# Mutating a minibinder against a Roadblock/LAMTOR2 domain

The target is a Roadblock/LAMTOR2 domain-containing protein from Mucorales.

Target sequence: MESNFNQVCSRLFYSGLLVAMVTDRDGVVILKSSVCDEAKEAMIEPTMPTKFTIANNQASKLGLEHNKSIISVYEQYQVIQLDQSPLIITVIANSKANTGLFMNLGNDLLKLTEPLVNALNE

Starting binder: MEKLEDGPYYEIIFLLKKKPKASLTFEEILEKLREAAKKRGKKIVKLTIEYFEDGSLAILVNDPDITFDEAFEIVAEALGDNYEIVEVR

Predicted complex (target, then binder):
Amino acid sequence: MESNFNQVCSRLFYSGLLVAMVTDRDGVVILKSSVCDEAKEAMIEPTMPTKFTIANNQASKLGLEHNKSIISVYEQYQVIQLDQSPLIITVIANSKANTGLFMNLGNDLLKLTEPLVNALNE
Amino acid sequence: MEKLEDGPYYEIIFLLKKKPKASLTFEEILEKLREAAKKRGKKIVKLTIEYFEDGSLAILVNDPDITFDEAFEIVAEALGDNYEIVEVR
């Protein structure tokens, strides 16, 4: 699984991918891939996934169904977060890069991690 | 590289329900929002889009250069053909 995860992510580093990771809801990293060590160090703070979970909870309290994905755009980067309970997939990319590429990556990672989710739910 | 901004609370939250014939992708939604903002001399710098399983959206705006009225006009123009704004906070 780790090698497949890295292979799927690595094809997008030239397209602006900076970090992709799979964590639990507490931010414990299970899988990660980054374009370089500097991006890894800057973007893998233990609290980053929980910050996006908190934002997700604010919107869902308004009566909407299950939140599936969150896309945050900042000046220099964009963050795509996908909820695959009990896991969180986080993709961080250059803000000028094609968002659709990273949504597709996120969906590929959902499929890749499904066996892990099934094992955890046992 | 700069750390991500810590902000679990957004200033303006739009909740949108998908109209039956709507078929926009996330990329198309973002492009429409940026185009509507550009018409008003605004560049969207901080924006979160939450996509729900039933096709509903939450658009979260935390940008000091965009007023409530401007944000509403941007969202209504960009998405009004495909989504209905059902709540704003």

Nothing here was measured: all structures and effects on binding are a model's predictions.

## Step 1: lysine 3 to proline

The binder's loop residue Lys3 hydrogen-bonds through its backbone to target Tyr77. What does proline do here?

Prediction: Binding is expected to stay about the same. Pro3 has no lasting contact, suggesting that the bond matters little. The starting design remains the reference, the one to beat.

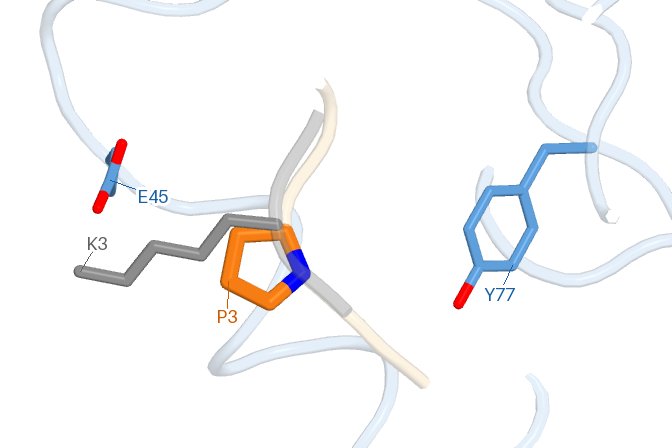
Lysine 3 to proline, with the old side chain gray, the new one orange and target Glu45 and Tyr77 blue. These views use one predicted model apiece and draw its polar contacts as dashes; the text goes by what most predictions agree on, which may be fewer bonds.

## Step 2: glutamate 27 to alanine, leucine 47 to alanine

In the binder's first helix, Glu27 grazes target Asn98 and Gly100; in its second strand, Leu47 pairs backbones with target Val73. What if both shrink?

Prediction: This variant is predicted to bind more tightly and becomes the reference. Ala47 keeps the pairing, while Ala27 has no steady contact. The binder shifts, its Leu30 reaching target Ile71 and Met103 and its Arg34 bonding to target Thr99. Less bulk may let it settle better, though neither mutation is isolated.

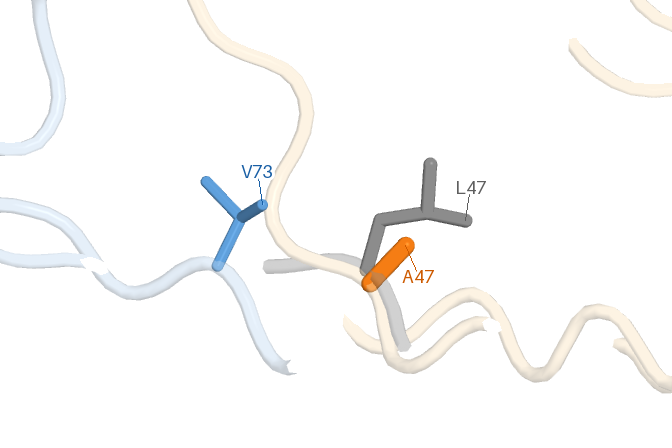
Leucine 47 to alanine, beside target Val73.

## Step 3: lysine 46 to histidine, glutamate 53 to aspartate

Binder Lys46 lies against target Tyr74 and forms a salt bridge with Glu75; binder Glu53 brushes target His66 and Lys68. How do these loop mutations fare?

Prediction: The pair is predicted to bind more weakly and is dropped. In a shifted pose, Asp53 gains a backbone bond to target His66, but His46 lacks the salt bridge, one possible cause.

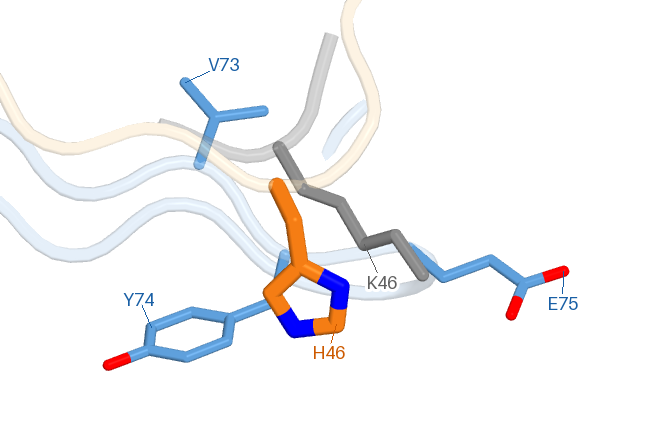
Lysine 46 to histidine, near target Val73, Tyr74 and Glu75.

## Step 4: alanine 47 to tyrosine

Binder Ala47 shares a backbone hydrogen bond with target Val73. What follows from adding an aromatic ring?

Prediction: Weaker binding is predicted, so alanine stays. The model cannot place this variant reliably; tyrosine may be too bulky beside the paired strands.

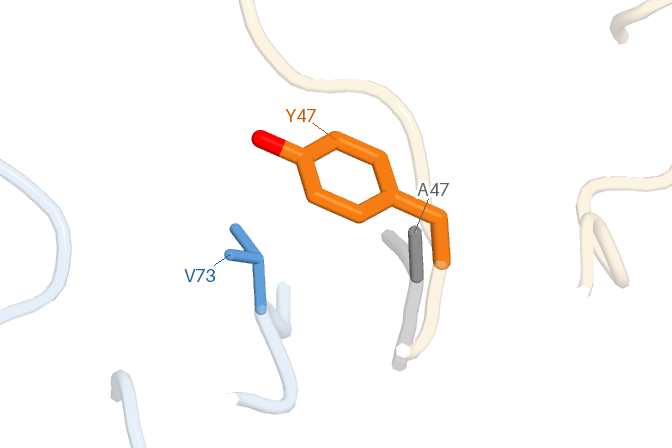
Alanine 47 to tyrosine, with target Val73.

## Step 5: isoleucine 44 to methionine, phenylalanine 52 to tryptophan

The binder's loop residue Ile44 touches target Lys96, and its strand residue Phe52 rests against target Ala59, Leu64 and Asn67. How do other hydrophobic side chains compare?

Prediction: The variant is predicted to bind far more weakly and is discarded. No dependable pose emerges. Tryptophan may overfill the site, but methionine could also be responsible.

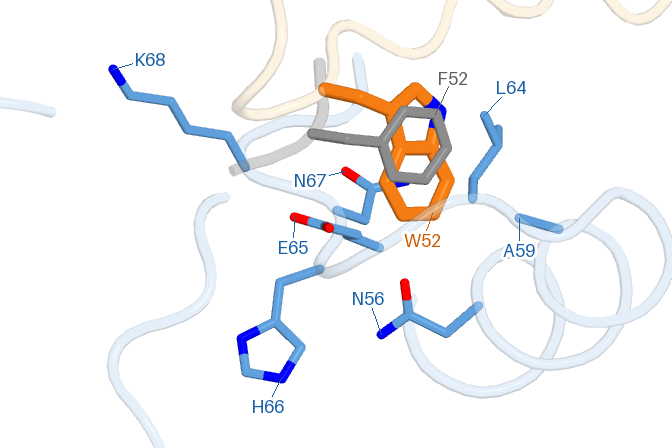
Phenylalanine 52 to tryptophan, among target residues including Ala59, Leu64 and Asn67.

## Step 6: alanine 47 to aspartate

What happens when binder Ala47, the backbone partner of target Val73, takes on a charge?

Prediction: Computed binding is far weaker, with no reliable pose, and alanine is retained. A carboxylate beside the paired strands probably loses water without finding a compensating partner.

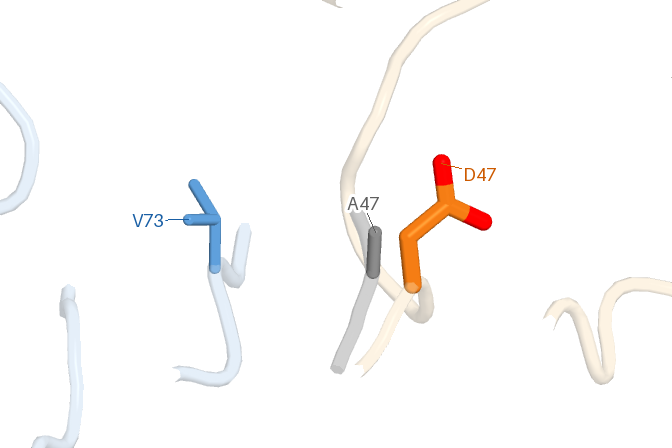
Alanine 47 to aspartate, with target Val73.

## Step 7: glutamate 87 to lysine

Glu87, in the binder's fourth strand, has no persistent target contact. Does reversing its charge matter?

Prediction: Modelled binding hardly changes, and the reference stands. Lys87 also finds no partner. The pose shifts and binder Arg34 loses its bond to target Thr99, apparently at little cost.

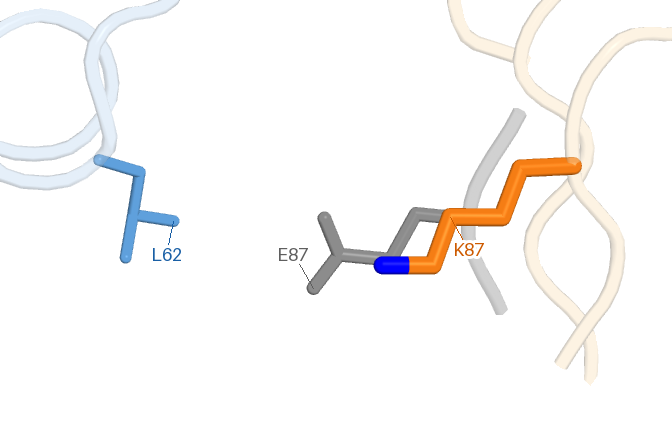
Glutamate 87 to lysine, with target Leu62.

## Step 8: tyrosine 51 to glycine

Tyr51, in the binder's second strand, pairs backbones with target Lys68 and Ser69 and leans on Lys68. What does removing its side chain do?

Prediction: The design is predicted to bind more weakly and is set aside. Its placement is uncertain. Glycine can still form backbone bonds, but it gives up packing and probably loosens the strand.

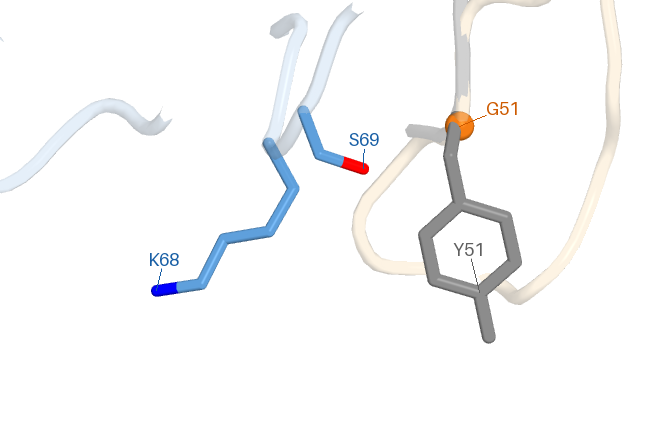
Tyrosine 51 to glycine, with target Lys68 and Ser69.

## Step 9: isoleucine 49 to alanine

On the same strand, binder Ile49 pairs backbones with target Ile71. How does a methyl group serve here?

Prediction: Much weaker binding is expected, so isoleucine stays. The model finds no convincing pose. The branched, hydrophobic side chain may hold the strand in shape for pairing.

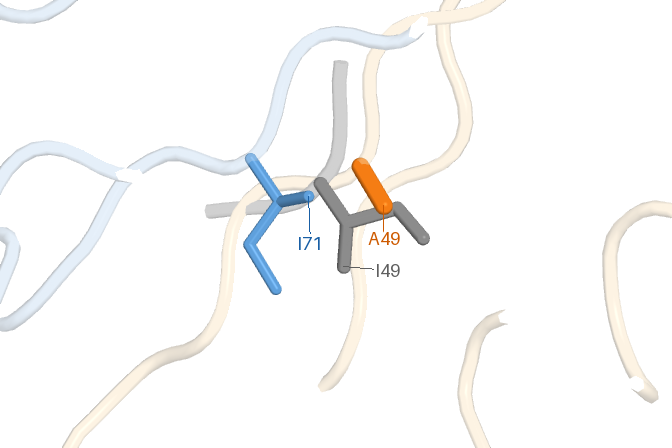
Isoleucine 49 to alanine, with target Ile71.

## Step 10: aspartate 54 to arginine

The binder's loop residue Asp54 sits against target Glu65, which is also negative. What does a positive side chain bring?

Prediction: The variant is predicted to bind far more weakly and is not kept. Without a trustworthy pose, contacts cannot explain this. Arginine may be too large for the loop despite its complementary charge.

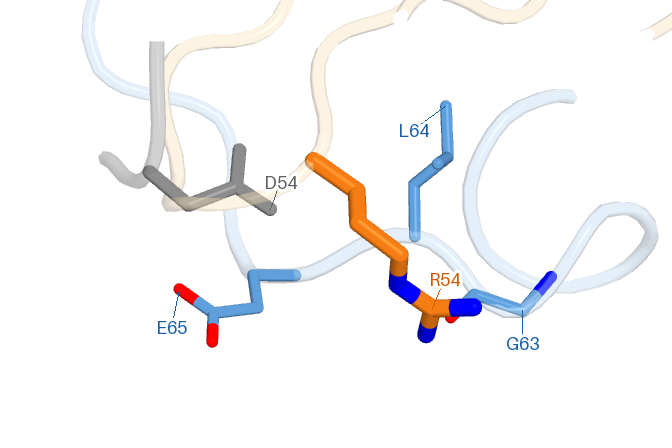
Aspartate 54 to arginine, laid onto the earlier design's pose beside target Gly63, Leu64 and Glu65.

## Step 11: phenylalanine 26 to methionine, valine 45 to threonine, proline 64 to alanine

The binder's helix residue Phe26 contacts target Ser69, Ile71 and Met103. In its loops, Val45 skims target Val73 and Pro64 has no steady partner. What is the combined effect?

Prediction: Tighter binding is predicted, making this the reference. The pose shifts: Met26 adds target Ile70 to the old contacts, Thr45 pairs backbones with target Glu75, and binder Ala27 meets target Thr99. Flexible packing or longer strand pairing may help, but the credit cannot be divided.

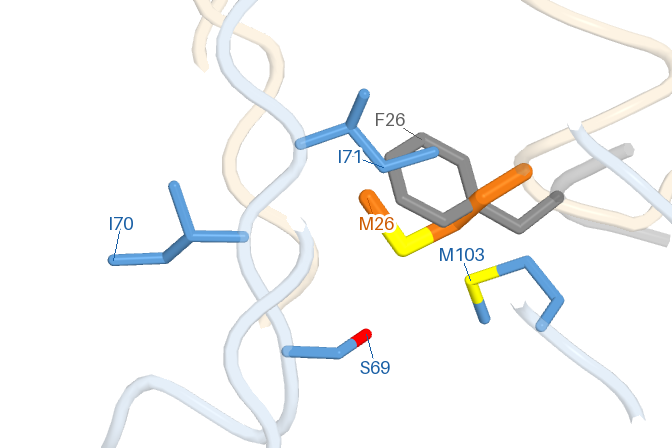
Phenylalanine 26 to methionine, with the old binder laid onto the new pose by target Ser69, Ile70, Ile71 and Met103.

## Step 12: glutamate 50 to asparagine

Glu50, in the binder's pairing strand, hydrogen-bonds to target Asn67 and touches both it and Ile70. What about a shorter, neutral residue?

Prediction: The design is predicted to bind more tightly and takes over as the reference. Asn50 merely rests against target Asn67, so contacts do not explain the gain. Perhaps a neutral amide costs less to bury than a carboxylate.

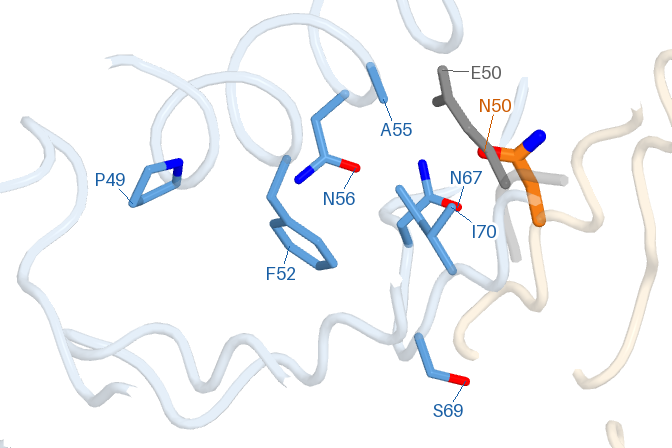
Glutamate 50 to asparagine, among target residues including Asn67, Ser69 and Ile70.

## Step 13: glutamate 2 to histidine, alanine 27 to valine

The binder's loop residue Glu2 bonds through its backbone to target Tyr77, and its helix residue Ala27 touches target Thr99. What do these mutations change?

Prediction: Predicted binding is about level, and neither is adopted. His2 loses the bond, while Val27 additionally reaches target Gly100 and Met103. The effects may be small or may cancel.

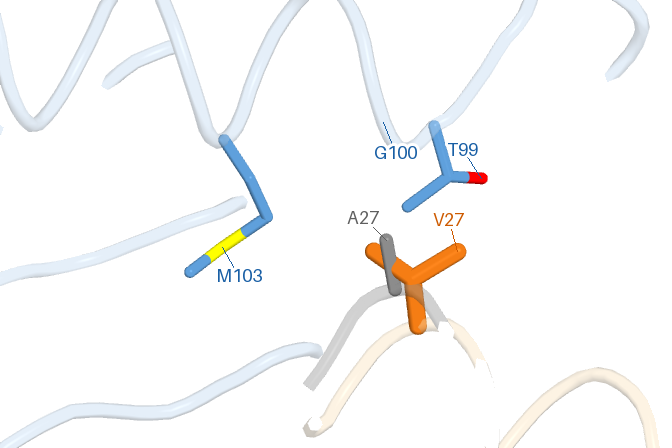
Alanine 27 to valine, with target Thr99, Gly100 and Met103.

## Step 14: aspartate 54 to serine

Binder Asp54 still lies against the like charge of target Glu65. How does a small hydroxyl side chain fare?

Prediction: With serine, the binder is predicted to bind more tightly, and it becomes the reference. Ser54 hydrogen-bonds to target Glu65 through both backbone and side chain. Given arginine's result, the likely benefit is replacing repulsion with a donor small enough to fit.

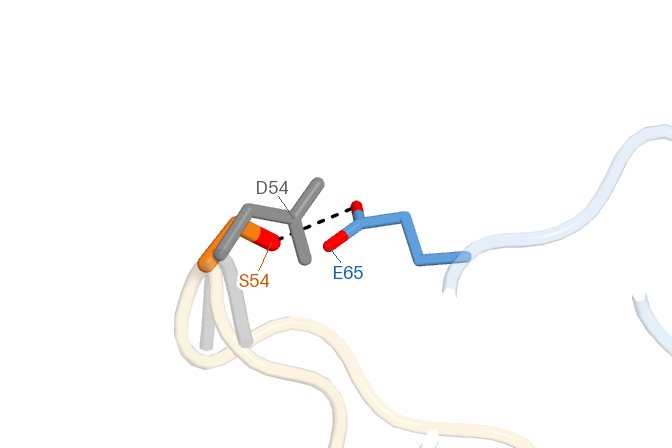
Aspartate 54 to serine, beside target Glu65.

## Step 15: arginine 34 to alanine

Arg34, on the binder's first helix, only lightly touches target Val73, Ser95 and Thr99. What if it is trimmed?

Prediction: Far weaker binding is computed, so arginine remains. Ala34 has no steady contact, yet such light contacts hardly explain the loss. Arginine may contribute longer-range attraction or support the binder's fold.

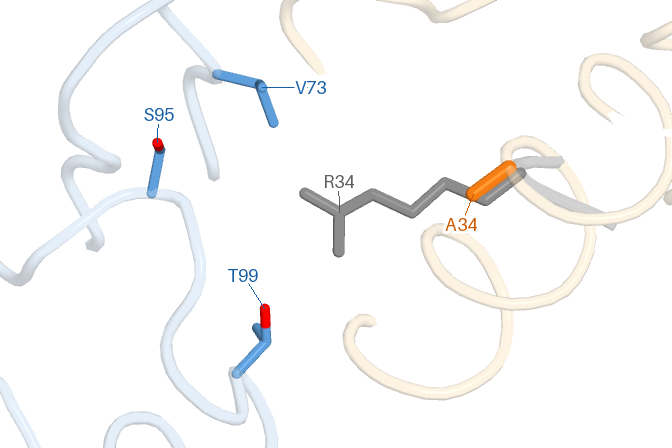
Arginine 34 to alanine, with target Val73, Ser95 and Thr99.

## Step 16: glutamate 5 to serine, lysine 38 to glutamate, alanine 47 to leucine

The binder's loop residue Glu5 and helix residue Lys38 lack stable target contacts, while its Ala47 pairs with target Val73. How does this combination compare?

Prediction: It is predicted to bind about as tightly, leaving the reference unchanged. Ser5 and Glu38 remain unengaged, and Leu47 keeps the backbone bond. Leucine seems tolerated, which cautions against crediting step 2 to Ala47 alone.

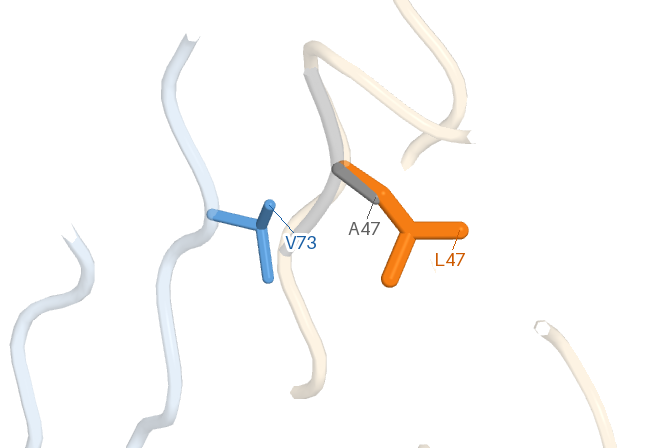
Alanine 47 to leucine, beside target Val73.

## Step 17: leucine 4 to aspartate, leucine 30 to phenylalanine, glutamate 53 to glutamine

The binder's helix residue Leu30 nestles against target Val73 and Thr99. In its loops, Leu4 now has no steady contact, and Glu53 pairs backbones with target His66 near the target's negative Asp83. What results from changing all three?

Prediction: The variant is predicted to bind far more weakly and is rejected. Phe30 keeps only target Val73, Gln53 loses the backbone bond, and Asp4 finds no partner. The pose shifts, separating binder Thr45 from its backbone partner, target Glu75. The larger ring may displace the helix, though no mutation is isolated.

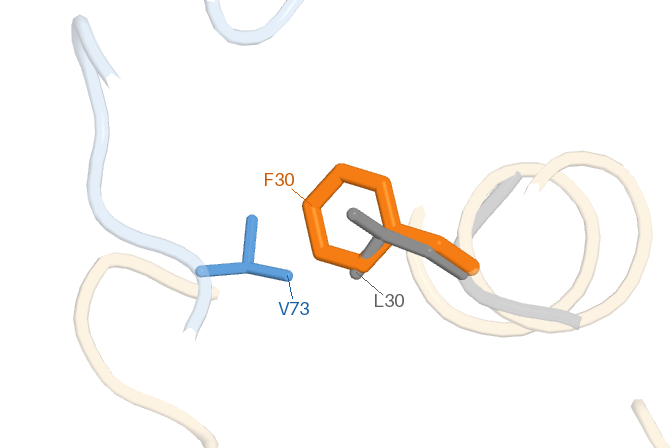
Leucine 30 to phenylalanine, with the old binder laid onto the new pose by target Val73.

## Step 18: serine 56 to tyrosine

Ser56, in the binder's third strand, just reaches target Glu65. What does a large aromatic residue do there?

Prediction: Modelled binding is much weaker, so serine stays. Tyr56 meets target Leu64, but binder Ser54 loses its bonds to target Glu65, and binder Arg89 its bond to the backbone of target Leu62. The ring probably crowds out these interactions.

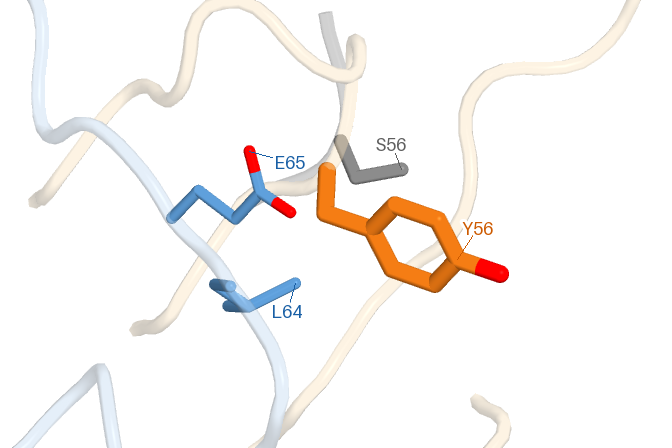
Serine 56 to tyrosine, with target Leu64 and Glu65.

## The resulting design

The best design is the reference from step 14, predicted to bind far more tightly than the start. It carries Met26, Ala27, Thr45, Ala47, Asn50, Ser54 and Ala64.

Final binder: MEKLEDGPYYEIIFLLKKKPKASLTMAEILEKLREAAKKRGKKITKATINYFESGSLAILVNDADITFDEAFEIVAEALGDNYEIVEVR

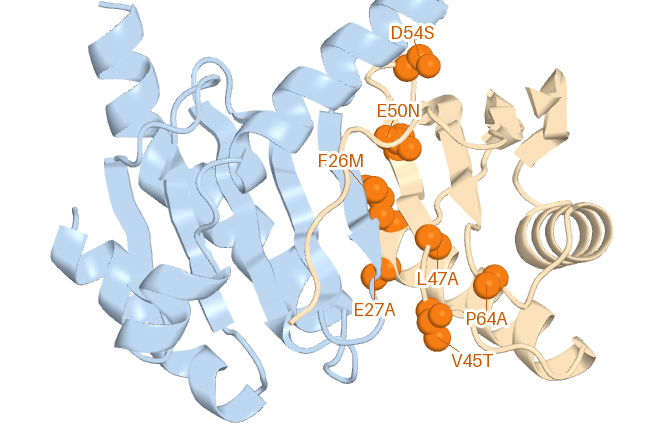
The final complex, with the target pale blue, the binder pale orange and side chains that differ from the start as orange spheres.

## What this target wants

The predictions favor a binder strand that pairs with the target's: binder Thr45, Ala47, Ile49, Tyr51 and Glu53 make backbone bonds along the target from Glu75 to His66. Side chains still matter, with alanine or leucine suiting position 47, isoleucine 49, neutral asparagine 50 and tyrosine 51. Binder Phe52 covers target Leu64, and a small donor at 54 suits target Glu65.

On the binder's helix, the favored design sets nonaromatic, hydrophobic Met26 and Leu30 against target Ile71, Val73, Thr99 and Met103, and retains Arg34. Elsewhere, binder Tyr9 lies along the target helix from Ala55 to Leu62, though no mutation tests it.

The predictions argue against tyrosine or aspartate at binder position 47, stripping the side chains at 34, 49 or 51, arginine at 54 and tyrosine at 56. Phenylalanine at 30, tryptophan at 52 and replacing Lys46 or Glu53 are also suspect, though each appears only alongside other mutations.